User: The target is a RelE/ParE family toxin of a type II toxin-antitoxin system from Bacteroidota, possibly just one domain. How does this minibinder sit on it?

Target: MKYRNIYDPVALVEYKEAVEWYKDRSIVAAENLVKEVAEMIATICKDPFRFRNVYNVFRETALKRYPYTIVYFVDEKKKKVIITSVFHNKRDPDKKYRKH

Starting binder: EEEEEEEEKNLSSFLREALRAFSDIAKRIEKNGKASPADKERLKKLKKKAEKLSPEDDSVQIGKHILDVLSDVVLP

The predicted pose of the binder on its target:
């Protein structure tokens, strides 16, 4: 049974902003960003522990073609992957692992 | 039944609609803490539109992902 993903409101806003940034410059680039994120989320939901814990409960994986990192944690009881950030790699890293 | 000519410019109108909905709804959630009843209806209509499109098209698959992201937040 694969896990279900849920976006934290902060992650949702960050994802929307990334998509808007590329959409304003190249619709093809925005489409490819969404495709790469979707494929990564699918990978995470099939194997949530595939990517290492890097801080506290947070796990992360970087996109290959875009300067973003997907940050998440796993709720094993509810079988959920909580996406906490779609983090631009050049942002202040102090903001990457938000406490909930 | 509906004629499709009104939306046939040169790009997948479904993906553009899904991306626009993503922007509008996420912004409303950020500002107000929740989506509106109109956002829920817009999402439902886009899901129905997706059912009529080829599942093999990359733009359709990308748009469906966007709708799933929104559904987890908007439609509990």
């Amino acid at each position: 049974m694969k896990y279900r993903n849920i976006y934290d409101p902060v992650a949702l806003v960050e994802y929307k902003e990334a998509v808007e940034w590329y959409k304003d410059r190249s619709i093809v680039a925005a489409e490819n960003l969404v495709k790469e994120v979707a494929e990564m989320i699918a990978t995470i939901c099939k194997d949530p522990f595939r990517f290492r814990n890097v801080y506290n409960v947070f796990r992360e994986t970087a996109l290959k073609r875009y300067p973003y990192t997907i940050v998440y944690f796993v709720d094993e009881k509810k079988k959920k992957v909580i996406i906490t950030s779609v983090f631009h790699n050049k942002r202040d890293p102090d903001k990457k692992y938000r406490k909930h | 039944e509906e004629e499709e000519e009104e939306e046939e410019k040169n790009l997948s109108s479904f993906l553009r609609e899904a991306l626009r909905a993503f922007s509008d709804i996420a912004k409303r959630i950020e500002k107000n803490g929740k989506a509106s009843p109109a956002d829920k209806e817009r999402l439902k209509k886009l899901k129905k539109k997706a059912e009529k499109l080829s599942p093999e098209d990359d733009s359709v698959q990308i748009g469906k992902h966007i709708l799933d992201v929104l559904s987890d937040v908007v439609l509990p």

Advisor: All structures and binding outcomes here are computed predictions, not measurements. The binder uses its first and third helices. On the first, F22 packs against target L12, Y15, K16 and V19, and S23 hydrogen-bonds to target E20. On the third, D58 forms a salt bridge with target K35, H65 hydrogen-bonds to target Y15, and I62, I66, V69 and V73 add hydrophobic contacts. Each variant mutates the best binder so far, the parent, and is compared with it.

User: What happens with I29→M, E30→K, S59→V and V69→T?

Advisor: The calculation strongly disfavors them. No reliable pose emerges, so the cause is unclear. Threonine puts a polar group where V69 meets target Y7, which may outweigh removing E30's repulsion with target E17.

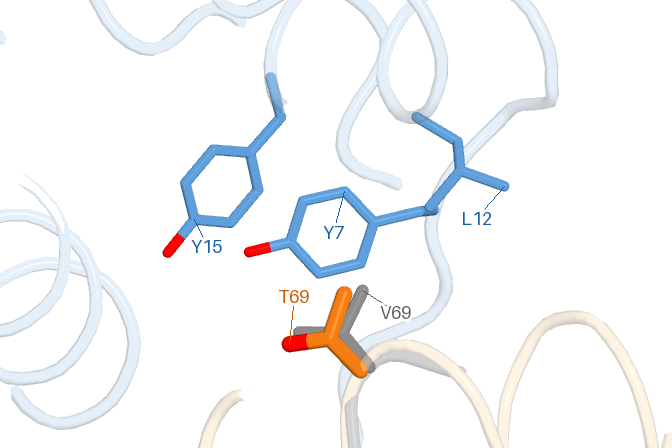
V69→T on the parent's pose near target Y7, L12 and Y15, with the old side chain gray, the new orange and target residues blue. In every panel, a dashed line is a polar contact in that particular model; the text counts only contacts that most of the models share.

User: And F22→Y alone?

Advisor: It is predicted to impair binding severely, leaving the placement uncertain. The added hydroxyl may be hard to accommodate among target L12, Y15, K16 and V19.

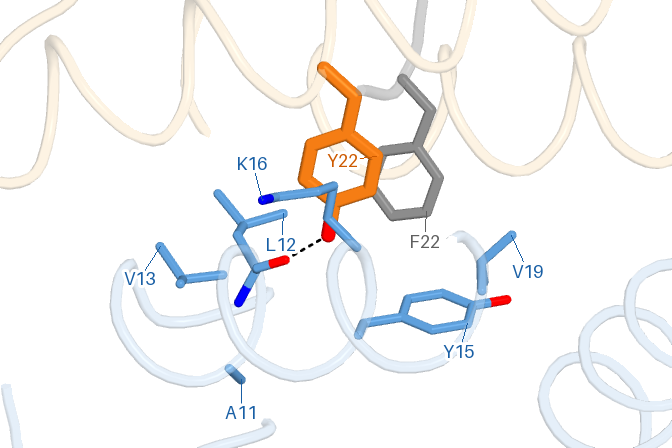
F22→Y beside target L12, Y15, K16 and V19.

User: How about L19→M, A26→K, E30→W and H65→I?

Advisor: These are expected to hurt, and the model settles on no pose. Possibly lysine crowds A26's place beside target L12 and K16. Isoleucine also cannot keep H65's hydrogen bond.

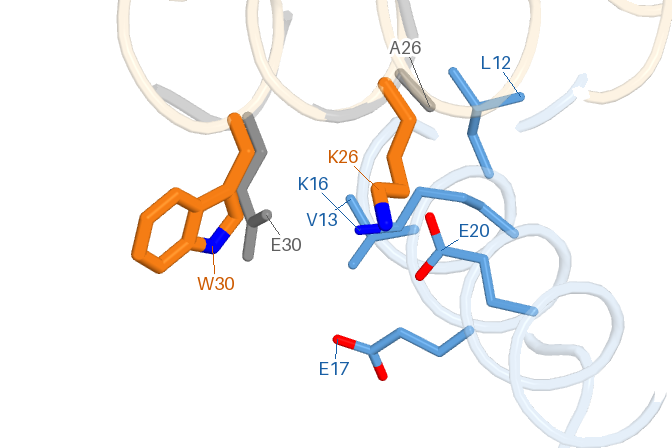
A26→K and E30→W on the parent's pose, near target L12, V13, K16 and E17.

User: What about F22→Y with D58→T, H65→F and V69→L?

Advisor: The modelled interface deteriorates. The binder docks differently, with Y22 on target I27 and E31, and F65 on target K16, V19 and E20. The original salt bridge at 58 and hydrogen bond at 65 disappear.

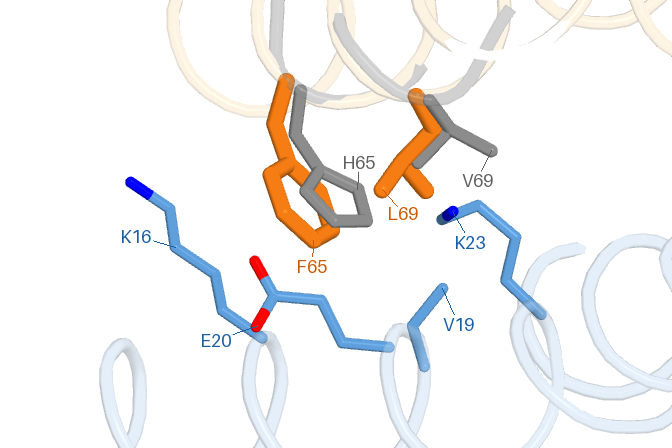
H65→F and V69→L near target K16, V19, E20 and K23, with the parent overlaid on the new pose.

User: What do D58→S and D72→E do?

Advisor: They are predicted to improve binding greatly, giving a new parent. The pose shifts: S58 gives up the salt bridge to target K35 but packs on target I27 and hydrogen-bonds to target E31, a neighbor that aspartate would probably repel. The longer E72 forms a salt bridge with target R4, which D72 only grazes. Either mutation or both could be responsible.

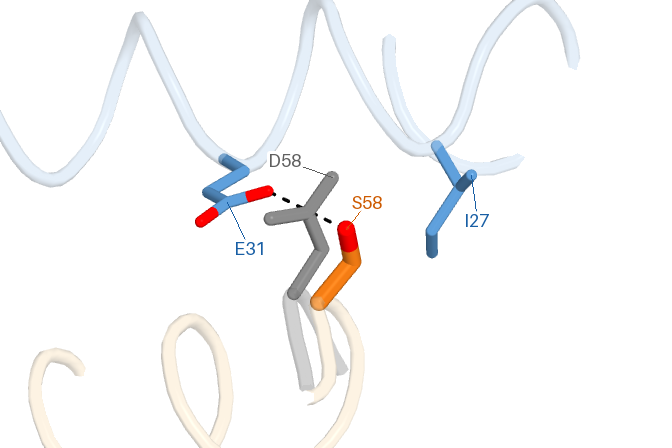
D58→S beside target I27 and E31, with the previous parent overlaid on the new pose.

User: Suppose we add L19→H and F22→W.

Advisor: The pair is disfavored by the calculation. In a different pose, W22 leaves target L12, Y15 and K16 for the patch around target I27 and V34, perhaps because it is too bulky. H19 loses leucine's packing on target E20 and K23.

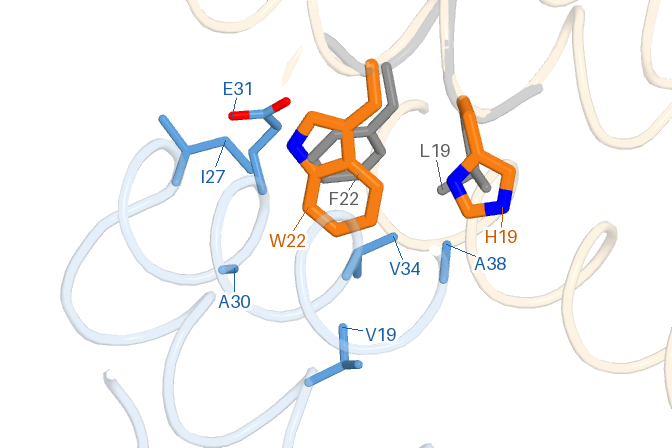
F22→W and L19→H near target I27, E31 and V34, with the parent overlaid on the new pose.

User: And A50→G?

Advisor: It is expected to help, and is carried forward. Position 50 lies in the second helix and has no stable target contact before or after, so the contacts do not explain the gain.

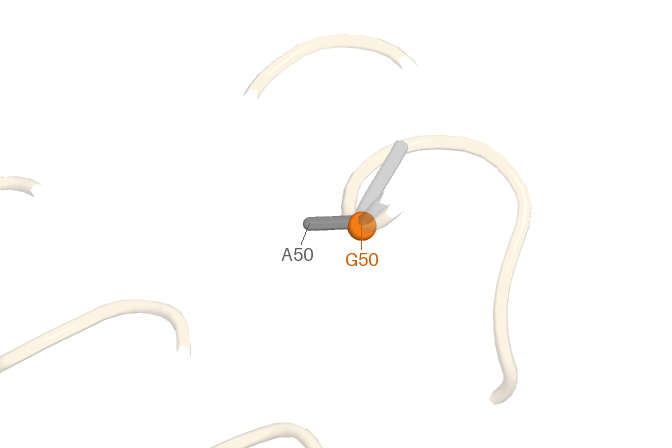
A50→G, with no target residue close enough to draw.

User: What about F22→L?

Advisor: The modelled interface deteriorates. Leucine keeps target Y15 and K16 but trades L12 for V19. As the binder shifts, its L15, L19 and S58 lose packing on target K23, E20 and I27, respectively. The smaller side chain may hold this parent's pose less well.

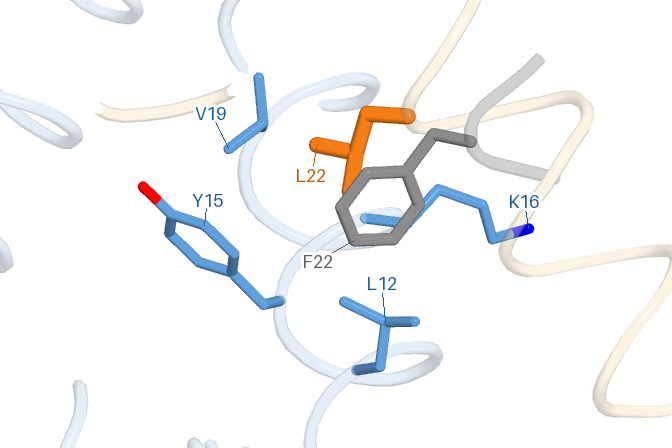
F22→L among target L12, Y15, K16 and V19.

User: How does E72→L fare?

Advisor: It is expected to hurt badly, and no dependable pose remains. In this parent's model E72 only brushes target N5 and I6, so contacts explain little. Its charge may still matter near target R4.

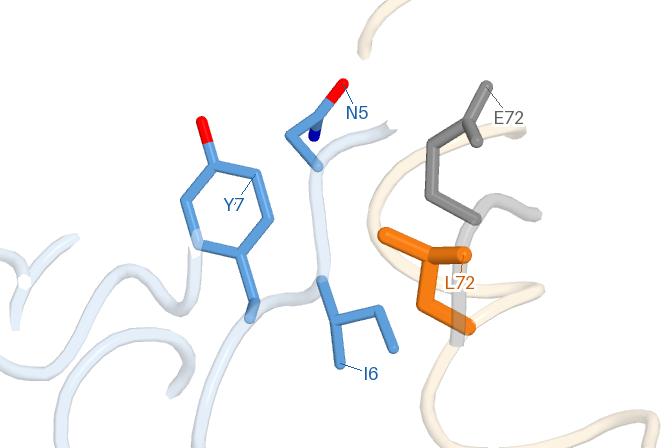
E72→L beside target N5, I6 and Y7.

User: Consider L15→A, L19→F, I62→P and E72→D.

Advisor: This set is predicted to impair binding. F19 spreads over target I27, A30, E31 and V34, but P62 keeps only part of isoleucine's hold there and may distort its helix. A15 loses target K23, S58 loses its hydrogen bond, and D72 scarcely reaches target R4.

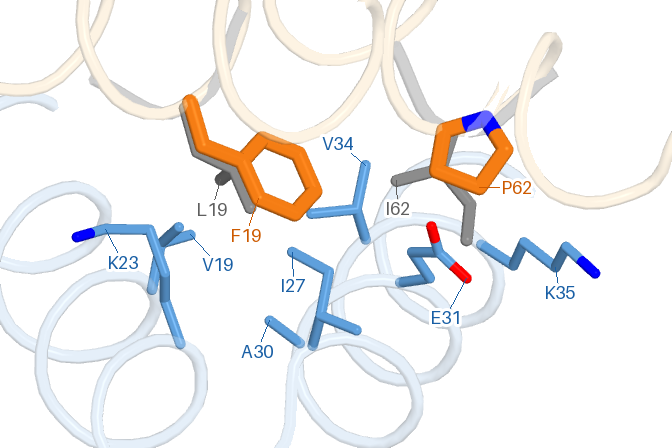
L19→F and I62→P near target I27, A30, E31 and V34, with the parent overlaid on the new pose.

User: What about E7→K, F22→L, K47→R and H65→N?

Advisor: The calculation favors this variant, and it becomes the parent. Here L22 retains phenylalanine's partners, target L12, Y15 and K16, while N65 keeps histidine's contact with target V34. Binder L19, I29 and L70 gain packing on target V19, P9 and L12, respectively, though I66 loosens. K7 and R47 make no lasting contact. Since F22→L alone is disfavored, its companions appear to matter, but none can be singled out.

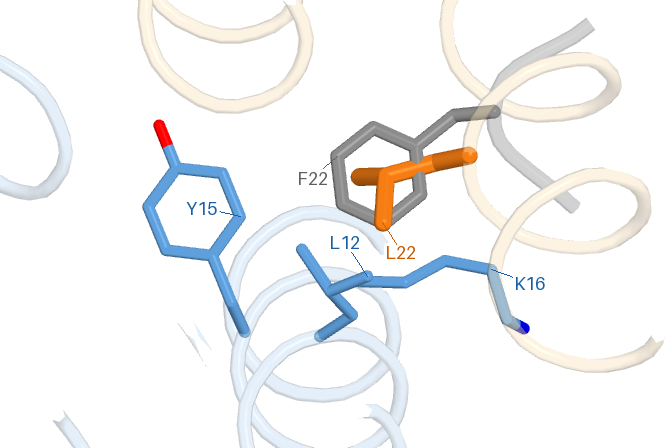
F22→L against target L12, Y15 and K16.

User: And V69→L with E72→A?

Advisor: The modelled interface deteriorates sharply. L69 still packs on target Y7 and Y15, but alanine removes the salt bridge that E72 makes with target R4 in this parent. The binder shifts, plausibly for lack of that anchor.

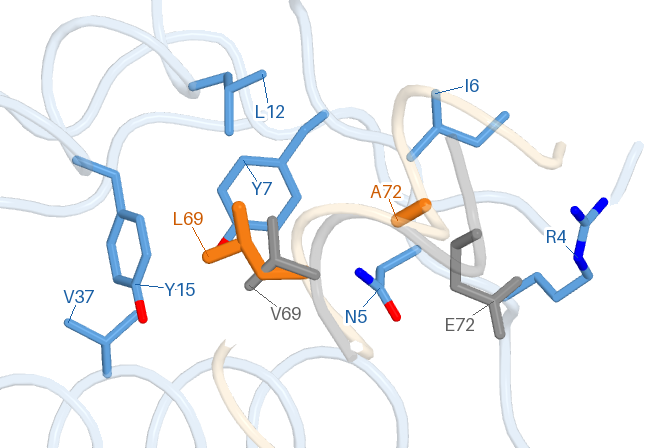
V69→L and E72→A near target R4, Y7 and Y15.

User: How about L22→H, V69→L, E72→F and V73→I?

Advisor: They are strongly disfavored by the calculation, with no trustworthy pose. Likely liabilities are a polar histidine against target L12 and Y15, and an uncharged phenylalanine that cannot form the salt bridge with target R4.

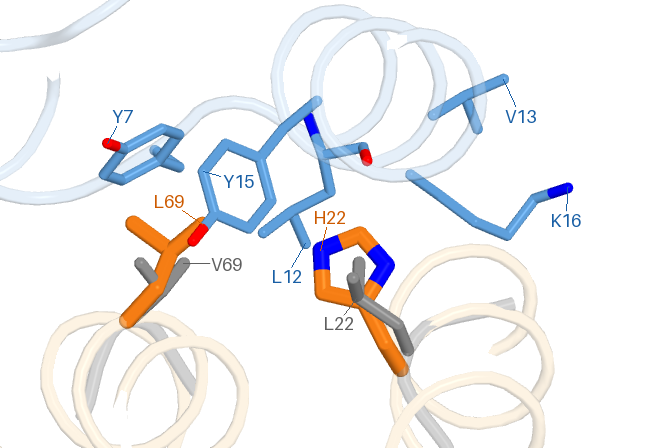
L22→H and V69→L on the parent's pose, near target Y7, L12, Y15 and K16.

User: What do S58→R, I62→G, I66→D and L75→Y do?

Advisor: They are predicted to impair binding greatly, and the docking becomes uncertain. Glycine removes the side chain covering target I27, A30, E31 and V34, and arginine may be too large for serine's spot by target E31. Both glycine and aspartate could also weaken the third helix.

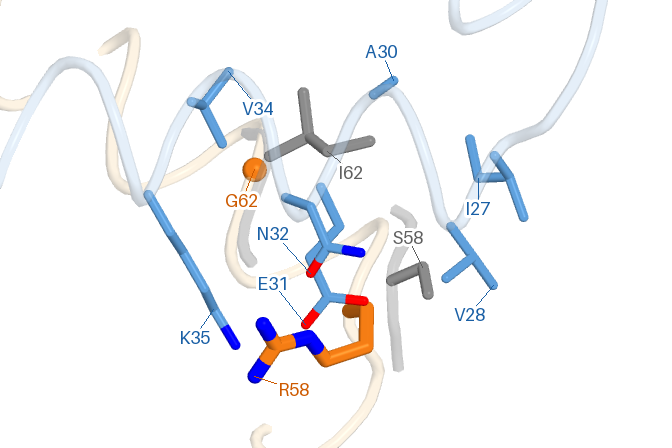
I62→G and S58→R on the parent's pose, near target I27, A30, E31 and V34.

User: Now L22→A, A26→Y, Q61→M and I66→L?

Advisor: These are expected to hurt considerably. M61 adds target V34, and L66 gains target Y15, K16 and V19. However, A22 loses target L12 and Y15, and Y26 leaves target L12 for P9 and V13. The new contacts apparently cannot replace that central packing.

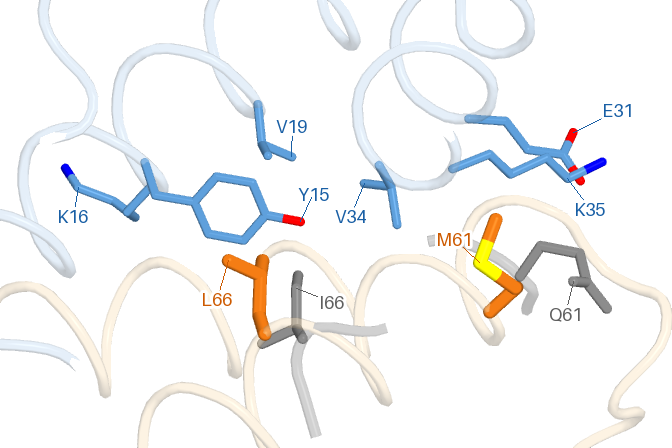
Q61→M and I66→L near target Y15, K16, V19, E31, V34 and K35.

User: And S23→T?

Advisor: Predicted binding is essentially unchanged, so the parent stays. Serine rests on target K16 and threonine only skims it, suggesting that this contact contributes little.

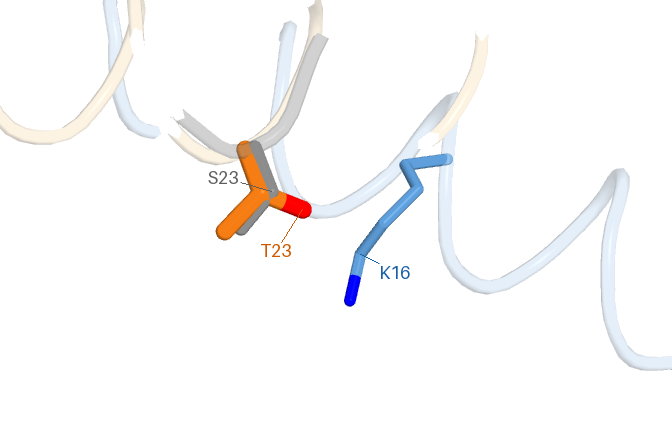
S23→T beside target K16.

User: What about V73→Y?

Advisor: The calculation is about neutral, and the parent keeps V73. Tyrosine gives up target L12 to pack on target I6 and Y7 and hydrogen-bond to the latter's backbone. The exchange seems roughly even.

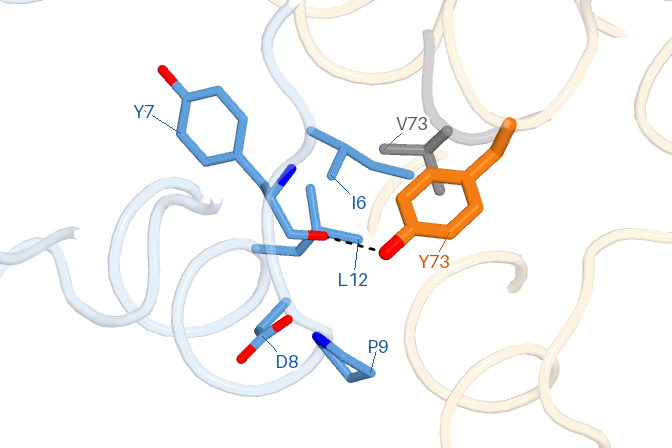
V73→Y near target I6, Y7 and L12.

User: Consider L19→Y, N65→Q, V69→P and L75→F.

Advisor: The modelled interface deteriorates. In a shifted pose, Y19 trades target E20 for I27, Q65 moves from target V34 to A38, and F75 finds no steady partner. P69 loses target Y15 and may kink the third helix, while binder L22 slips off target L12.

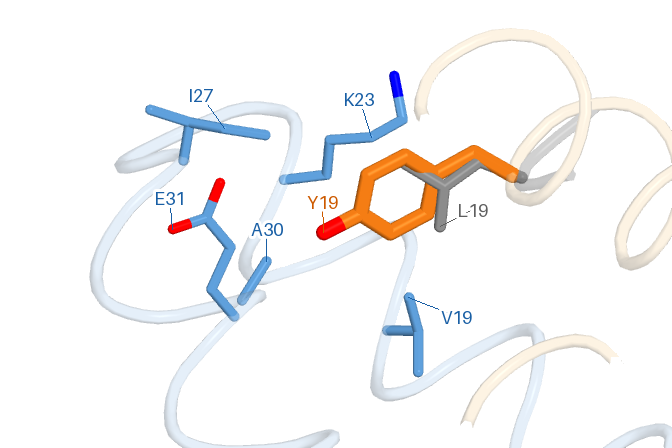
L19→Y near target V19, K23 and I27, with the parent overlaid on the new pose.

User: How do L22→S, E30→T, L70→W and E72→F fare?

Advisor: The calculation disfavors them heavily. The binder docks another way: S22 and T30 hardly touch the target, W70 moves from target L12 to I27 and E31, and F72 lies on target K16. Losing both L22's packing and the salt bridge to target R4 plausibly unseats it.

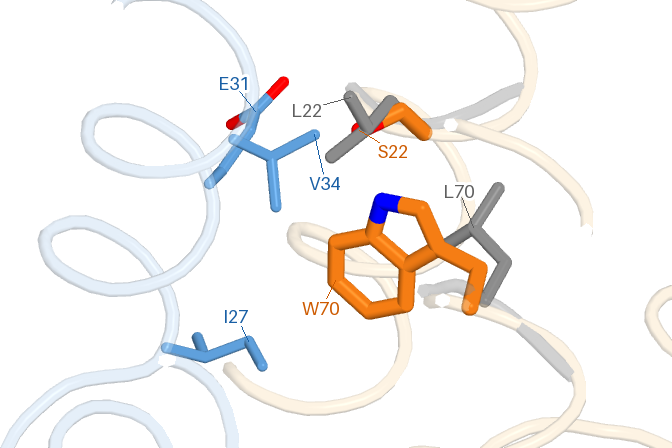
L22→S and L70→W near target I27, E31 and V34, with the parent overlaid on the new pose.

User: Which design is best overall, and what does this target want?

Advisor: The best carries E7→K, F22→L, K47→R, A50→G, D58→S, H65→N and D72→E. It has a confidently modelled interface and is predicted to bind far better than the start.

Final binder: EEEEEEKEKNLSSFLREALRALSDIAKRIEKNGKASPADKERLKKLRKKGEKLSPEDSSVQIGKNILDVLSEVVLP

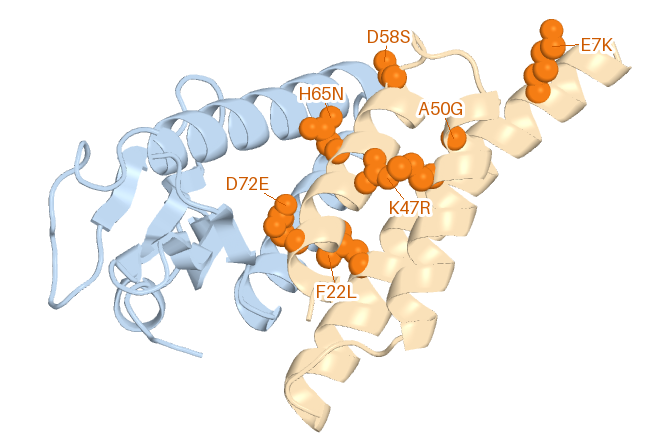
The final complex, target pale blue and binder pale orange, with side chains that differ from the start as orange spheres.

The predictions favor hydrophobic packing from two helices, with polar anchors at either end of the third helix's contact surface. Binder position 22 suits a nonpolar side chain against target L12, Y15 and K16: phenylalanine, or leucine alongside the other retained mutations. L19 covers target V19, E20 and K23, I62 covers the patch around target I27 and V34, and V69 meets target Y7 and Y15. The favored anchors, introduced together, are a small serine at 58 for target E31 and glutamate at 72 for target R4. Threonine at 23 and tyrosine at 73 are tolerated.

The clearest things to avoid are tyrosine at 22 and leucine at 72, each strongly disfavored alone. Other uncharged residues at 72, tiny, polar or oversized ones at 22, and proline or glycine at 62 or proline at 69 also fare poorly in the predictions, though only in combinations where the blame cannot be separated.